# Nanobody designs against an ATP-dependent DNA ligase family protein

The starting design is a 113-residue nanobody that the prediction cannot place on its target with any confidence. That target is an ATP-dependent DNA ligase family profile domain-containing protein from the FCB group of bacteria, possibly a single domain of it. Every structure and binding effect here is a model's estimate, not a measurement.

Target: MQRHIISFTMTDALPTVTHLPLIKQPSAFSDPEWLFEVKHDGFRSLAYIEDKCRLVSRNGNTYQRFKELSKVLSGVPHEVLLDGELVCLDDAGQTLFYDLMFNRAPVHFYAFNILWLDGQDLRERSITERKEILHDVVAESPQRLLYVDHISAQGEQLFELICQRDMEGVVAKPKGSPYRQLGGKTPWIKIKNPDYTQAEGRGELFH

Starting nanobody: QVQLQESGGGLVQAGGSLRLSCAASGNTISLWIMGWYRQAPGKEREFVAAINSDGNTLYADSVKGRFTISRDNAKNTVYLQMNSLKPEDTAVYYCASLDRGYWGQGTQVTVSS

Here is the predicted structure of the unmutated complex.
């Protein structure tokens, strides 16, 4: 067969994307049209994974200190753009924010969104479709890439559970939402545990 | 590599019981929030039960009083005891981590009338 068709070139690059921010809300809620995720405590990051992996901060800057993780994530067998949280975990699997801050433990990537897969832009698909695709990608991926699962509808029950465990919070997302602002507002809501102990004094570090 | 392995599925008569197991390998799950989901043909996957590291549980209303989630941290295993089974409990049952990205392959539970 003659090769004369339009071929996709190696210059088809992943798009430059701006992080979708969260809106803070003080109270947990339950709603059948929403999904709820455990909010992991770390640094927000996009992961641009092609031949190599580039980890990008919310400000658009490439993180320089996570090169070991970037090398591991380059082993993902897809061209992908992920949105997630960089975390350090202790031996028991708890996030340790200050270990991340001070580079004291191996770093993992908790992915809660996928924006691009092997030439396909996923941002206009519903978050439920994106979560299904993300799950399958992580299942084929290195152990340092972690999938953030969700519970449909029962956000109050999940929130109570995570507060009992001294975790940061829950993120609520409308099931039909694309990865963009709707009417100038972000569709994603964070509900923080007011008693989360690792948040103490953190405001002073960032003022 | 972390693996979650379900077992204990099969064919059972209505009113009967089954016990599902989820054995994890490649990592310790003792501090993970673990759960079960199920998916009947042509339906969305649905939440069944969850258990945290302290043994607190969350159940879907449809299984309350009939199903019991439990865990054995020494065996790195989570269980779902399913009593008073009904034909509508027929589904593929998946073990999952709520705060990690791992899913098992699923085990078929078929409840005949």

Numbering is sequential along each chain, with no antibody scheme. Every edit is in the nanobody, and each design is built from and compared with the incumbent, the best design so far.

## W32A + L58I

Predicted affinity is much higher, and this design becomes the incumbent. A defined pose appears, with I58 in CDR2 resting against target I151, Q154, Q157, L158 and L161, a partly hydrophobic patch well suited to an aliphatic side chain. A32 in CDR1 only grazes target R165. Removing tryptophan may relieve crowding while isoleucine supplies fit, but their contributions cannot be separated.

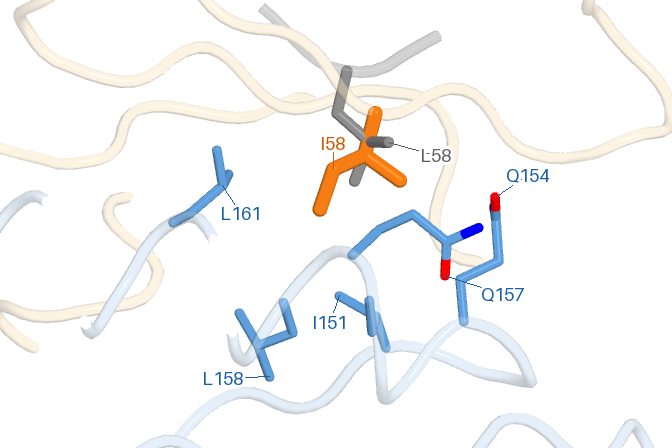
L58I beside target I151, Q154, Q157, L158 and L161, with the old side chain gray, the new one orange and target residues blue. Dashes in these pictures mark polar contacts in a single prediction; the text counts only contacts that most of the models share.

## I29Y + L98F

This pair is predicted to impair binding severely, and the pose becomes uncertain. In the incumbent, I29 in CDR1 has no consistent target contact, while L98 in CDR3 lies against target I151. Both edits add aromatic bulk, which could disturb the loops, but no reliable structure shows how.

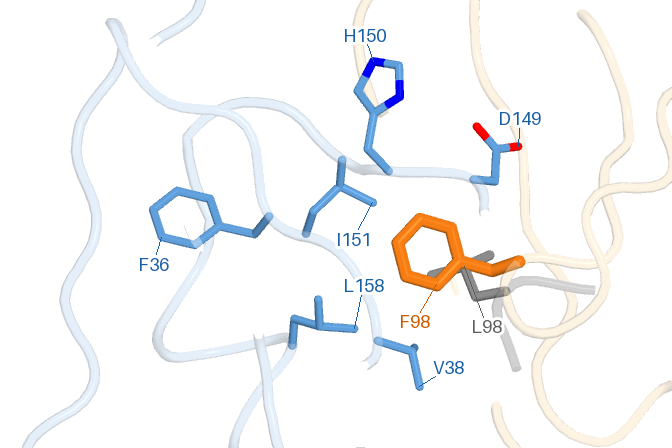
L98F with target F36, V38, D149, H150, I151 and L158.

## I29Y + N52D + L98F

Predicted affinity is far lower than the incumbent's. Adding N52D to the previous pair yields a pose, though a shifted one. Y29 reaches target D91, and F98 keeps leucine's contact with target I151. In CDR2, N52 touched target L161 and hydrogen-bonded to Q164; D52 lies against target R165 instead.

New hydrogen bonds join nanobody Y59 to target Q157 and nanobody W103 to target D149. They apparently do not make up for those lost from nanobody N27, L31 and R45 to target D91, R165 and E132, respectively.

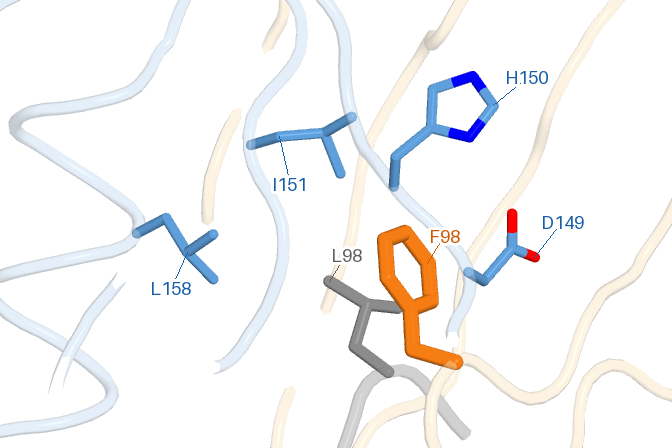
L98F with target D149, H150, I151 and L158.

## A32L + I58L + L98R

These edits are predicted to impair binding greatly, leaving no dependable pose. They enlarge the side chain near target R165, change the branching at position 58, and put a charge where L98 met target I151. Arginine seems a poor match for that nonpolar contact, although any of the edits could contribute.

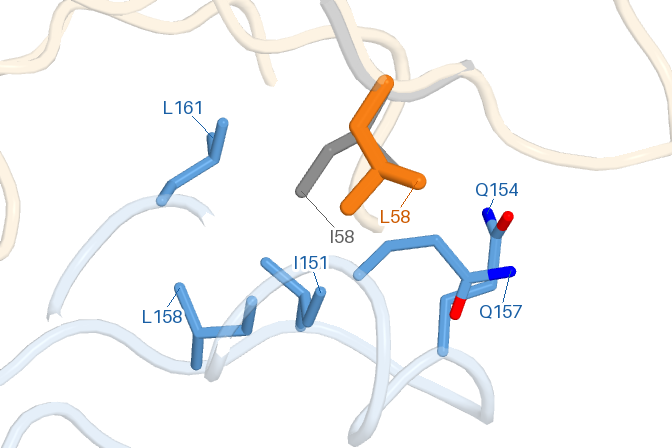
I58L laid onto the incumbent's pose, with target I151, Q154, Q157, L158 and L161.

## I33D + L98F + R100D

Predicted affinity drops sharply, and the nanobody has no settled position. I33 in CDR1 was nestled against L161, I162 and R165 on a target helix, where aspartate would be costly to bury. R100 in CDR3 lay over target A92 and G93 and hydrogen-bonded to the A92 backbone. R100D removes a positive charge near target R165, but any benefit is hidden in this combination with I33D and L98F.

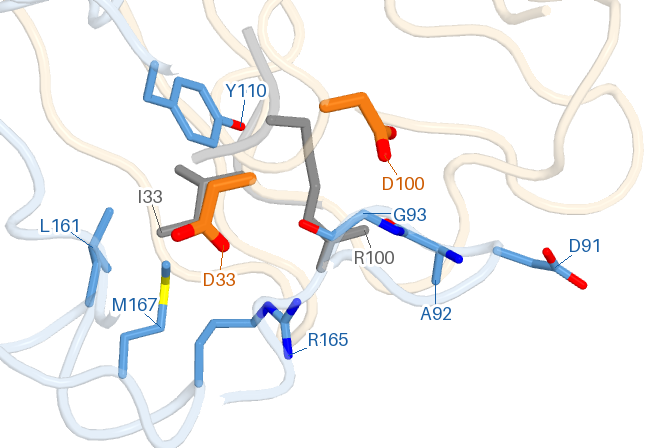
R100D and I33D laid onto the incumbent's pose, with target D91, A92, G93, Y110, L161, R165 and M167.

## I33S + L98H

Again predicted affinity is much lower, with no reliable pose. Serine is small and polar where I33 covered target L161 and I162, and histidine brings a polar ring where L98 met target I151. Losing hydrophobic contact at either site is a plausible cause.

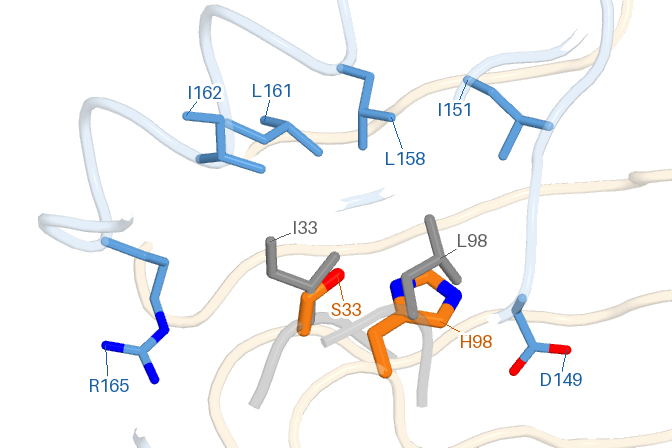
L98H and I33S laid onto the incumbent's pose, with target D149, I151, L158, L161, I162 and R165.

## N27E + L31F + G101A

This design is predicted to impair binding, though it keeps a pose. In CDR1, E27 loses asparagine's hydrogen bond to the target D91 backbone, which a charged glutamate cannot donate. F31 retains the backbone bond to target R165 and also touches A92.

In CDR3, A101 gains contact with target L146, but the backbone bonds from positions 100 and 101 to target Y110 disappear, as does nanobody R45's packing against target E132. The added nonpolar contact seems a poor trade.

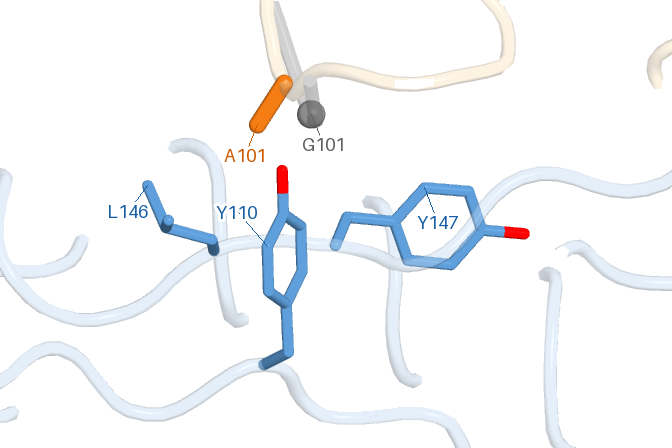
G101A with target Y110, L146 and Y147.

## I58L + D99Y + R100L

Predicted affinity falls steeply, and the pose is lost. D99 in CDR3 formed a salt bridge with target R165, touched M167 and bonded through its backbone to Y110. Tyrosine drops the charge and needs more room, while L100 cannot make arginine's side-chain bond to target A92. With position 58 also changed, the cause stays open.

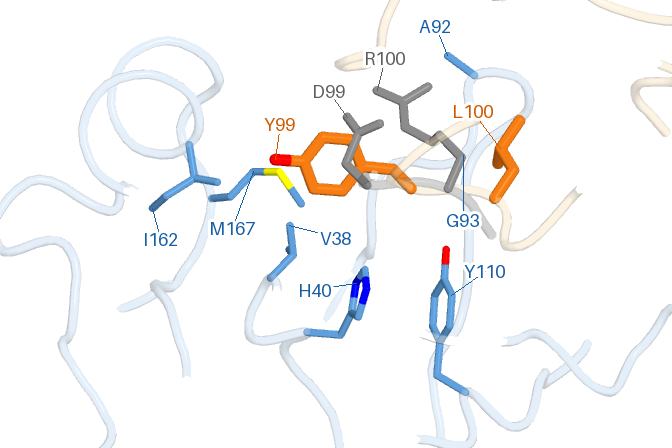
D99Y and R100L laid onto the incumbent's pose, with target V38, H40, A92, G93, Y110, I162 and M167.

## I33L + I58L + D99G

The combination is predicted to impair binding heavily, and no trustworthy pose remains. Both leucines preserve hydrophobicity but change the shape presented to the target helix around L161. Glycine removes D99's salt bridge to target R165 and may loosen CDR3. Either kind of change could matter.

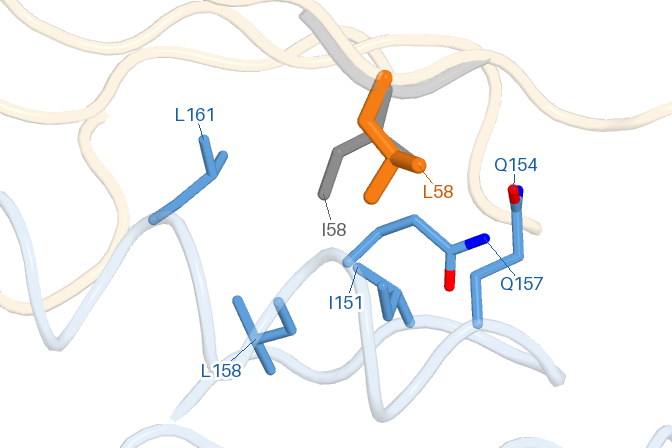
I58L laid onto the incumbent's pose, with target I151, Q154, Q157, L158 and L161.

## L98F + D99Q + R100F

Predicted affinity is higher, making this the new incumbent. F98 extends beyond target I151 to V38 and L158. Q99 gives up the salt bridge but keeps the M167 contact and Y110 backbone bond, and also reaches target G93. F100 loses arginine's hydrogen bonds yet still covers target A92 and G93, small residues that suit a flat ring, and it carries no charge to repel target R165.

Nanobody G101 gains a backbone-to-backbone bond with target strand residue Y147. The gain belongs to the edits as a set, but it shows that F98 and an uncharged residue at 99 can both be accommodated.

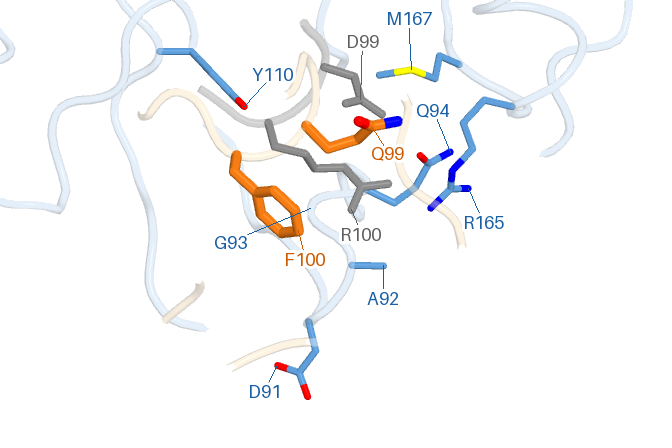
R100F and D99Q with target D91, A92, G93, Q94, Y110, R165 and M167.

## F98S + F100I

Predicted affinity is far lower, and the placement becomes unreliable. Serine cannot fill the space F98 occupied among target V38, I151 and L158. Isoleucine stays hydrophobic but lacks the flat face F100 laid over target A92 and G93. Poorer packing at one or both sites is the likely explanation.

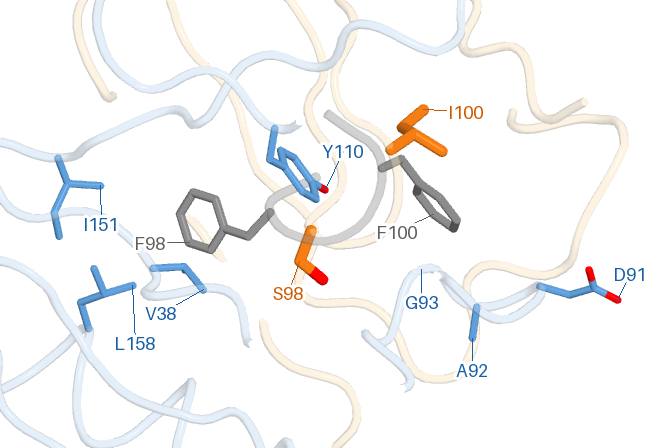
F98S and F100I laid onto the incumbent's pose, with target V38, D91, A92, G93, Y110, I151 and L158.

## F98L + Y102R

This pair is predicted to improve binding and takes over as the incumbent. Y102 in CDR3 only brushed target L146. R102 lies along target Q143 and L146 and hydrogen-bonds to the backbone of V138, S141, P142 and L145. Arginine is well suited to this turn following a helix, since its tip can donate to several carbonyls at once.

L98 keeps contact with target V38 and trades I151 and L158 for D149. Nanobody Q99 gains hydrogen bonds to target Q94 and R165, and the F100 backbone bonds to target Y110. Arginine is the more obvious contributor, though the smaller leucine may help the loop settle.

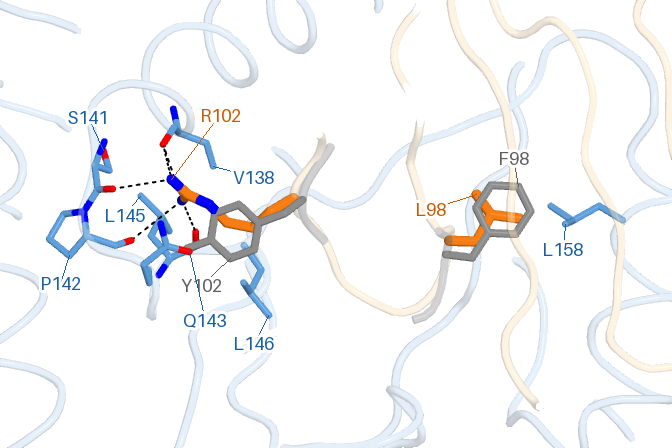
Y102R and F98L with target V138, S141, P142, Q143, L145, L146 and L158.

## N27Y + I33T

Predicted affinity is much lower. Y27 swaps asparagine's bond to the target D91 backbone for a bond and packing at A92. T33 loses isoleucine's contact with target L161 and only skims R165. Elsewhere, nanobody I58, L98 and Q99 lose their links to target L158, V38 and R165, respectively, suggesting that changes in CDR1 can loosen the other loops.

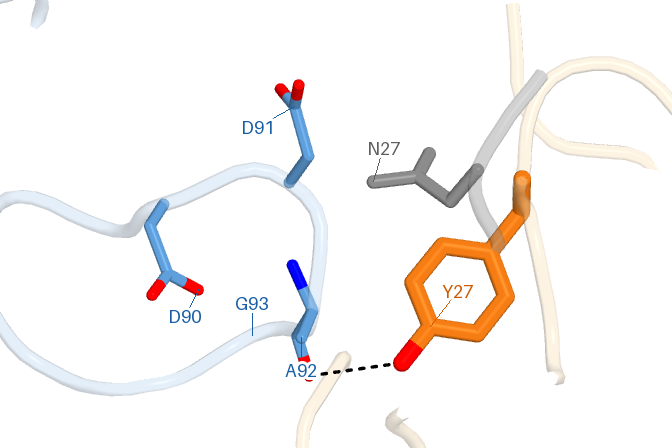
N27Y with target D90, D91, A92 and G93.

## F100Y + G101N

These edits are predicted to impair binding substantially. Y100 still covers target A92 and G93 and adds a bond to the D91 backbone. N101 touches target L146 and Y147, but a side-chain bond to Y147 replaces glycine's backbone pairing, and neither edited position retains its bond to target Y110.

Nanobody L98 loses target V38, and Q99 loses its bonds to target Q94 and R165. Although nanobody W103 gains a bond to target H135, CDR3 appears less well seated.

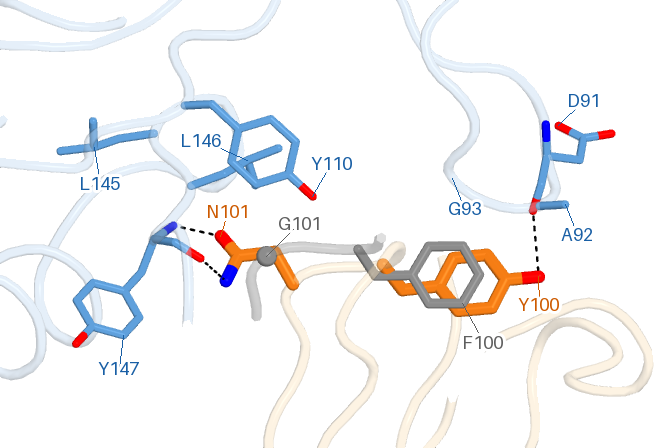
F100Y and G101N with target D91, A92, G93, Y110, L145, L146 and Y147.

## L98F + G101N

Here too, predicted affinity is far lower. F98 regains target I151 and L158, and nanobody N52 adds a bond to the target L161 backbone. N101 touches target L146 and again substitutes a side-chain bond to Y147 for glycine's backbone bonds. Nanobody Q99, F100 and R102 lose hydrogen bonds to target R165, Y110 and V138, respectively.

Every replacement of G101 has cost the Y110 backbone bonds. This suggests that a side chain there keeps CDR3 from lying close to the target, although glycine is never changed alone.

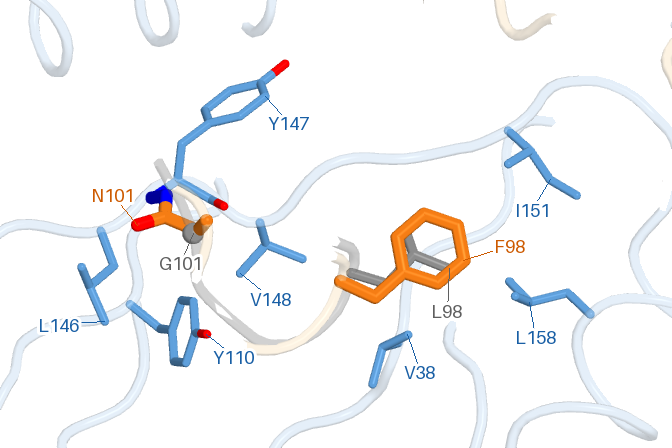
L98F and G101N with target V38, Y110, L146, Y147, V148, I151 and L158.

## L98I + Q99D + R102Y

A large fall in affinity is predicted, with no secure pose. Tyrosine cannot reproduce R102's network of backbone bonds, aspartate shortens Q99's reach toward target Q94 and R165, and isoleucine alters the shape against target V38. Yet D99 and Y102 coexisted in an earlier incumbent, so L98I or the changed context, now including F100, may also matter.

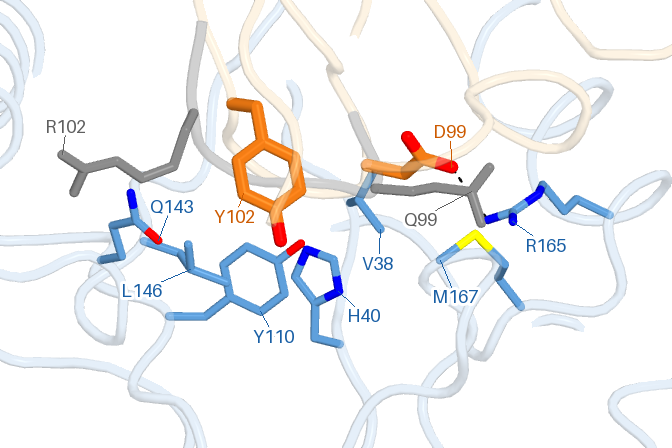
Q99D and R102Y laid onto the incumbent's pose, with target V38, H40, Y110, Q143, L146, R165 and M167.

## L31G + I58L + R102Y

This design is predicted to impair binding markedly. G31 keeps the backbone bond to target R165 but loses leucine's contact with A92. L58 touches the same target residues as I58, so contacts do not explain any preference between them. Y102 forfeits arginine's hydrogen bonds and merely grazes target Q143, the clearest loss. In the framework, Q1, Q39 and R45 also lose contacts with target Q143, E132 and H135, respectively.

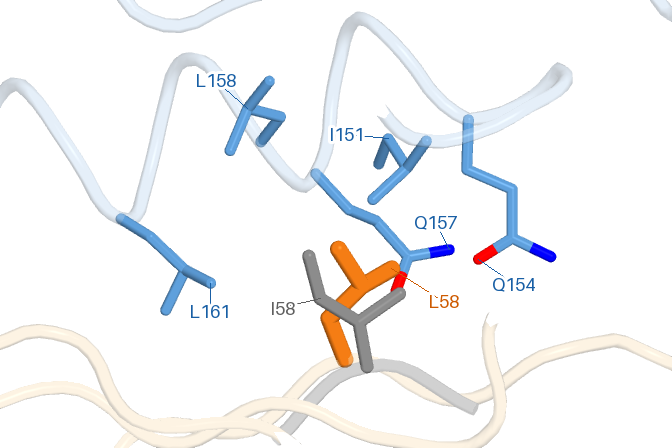
I58L with target I151, Q154, Q157, L158 and L161.

## The best design and what the target favors

The best design comes from the F98L + Y102R step. It carries W32A + L58I + D99Q + R100F + Y102R, with position 98 back at its original leucine. Its interface is confidently modelled, and its predicted affinity is far higher than the start's.

Final nanobody: QVQLQESGGGLVQAGGSLRLSCAASGNTISLAIMGWYRQAPGKEREFVAAINSDGNTIYADSVKGRFTISRDNAKNTVYLQMNSLKPEDTAVYYCASLQFGRWGQGTQVTVSS

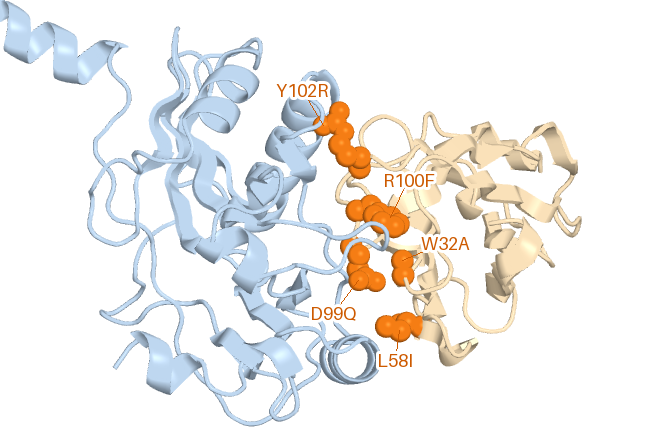
The whole final complex, with the target pale blue, the nanobody pale orange and side chains that differ from the start as orange spheres.

The predictions favor a CDR3 that lies close against the target. That means leucine or, in some contexts, phenylalanine at 98 near target V38, glutamine at 99 reaching target Q94 and R165, and phenylalanine at 100 over target A92 and G93. Glycine at 101 allows backbone bonds to target Y110 and Y147, and arginine at 102 engages the target backbone between V138 and L145.

Around the target helix bearing L161, they favor isoleucine at nanobody positions 33 and 58, with a small residue at 32. Nanobody N27 bonds to target D91, and N52 and N56 to target Q164. The unedited framework also contributes: Q39, R45 and W103 meet the target helix spanning E132 to A139, R45 forms a salt bridge with target D149, and Y37 and F47 cover target D149 to I151.

Because edits always come in groups, these preferences are inferences. The predictions argue against polar or charged residues at 33 and 98, any side chain at 101, and giving up R102. Above all, they disfavor gaining a local contact at the expense of CDR3's backbone hydrogen bonds.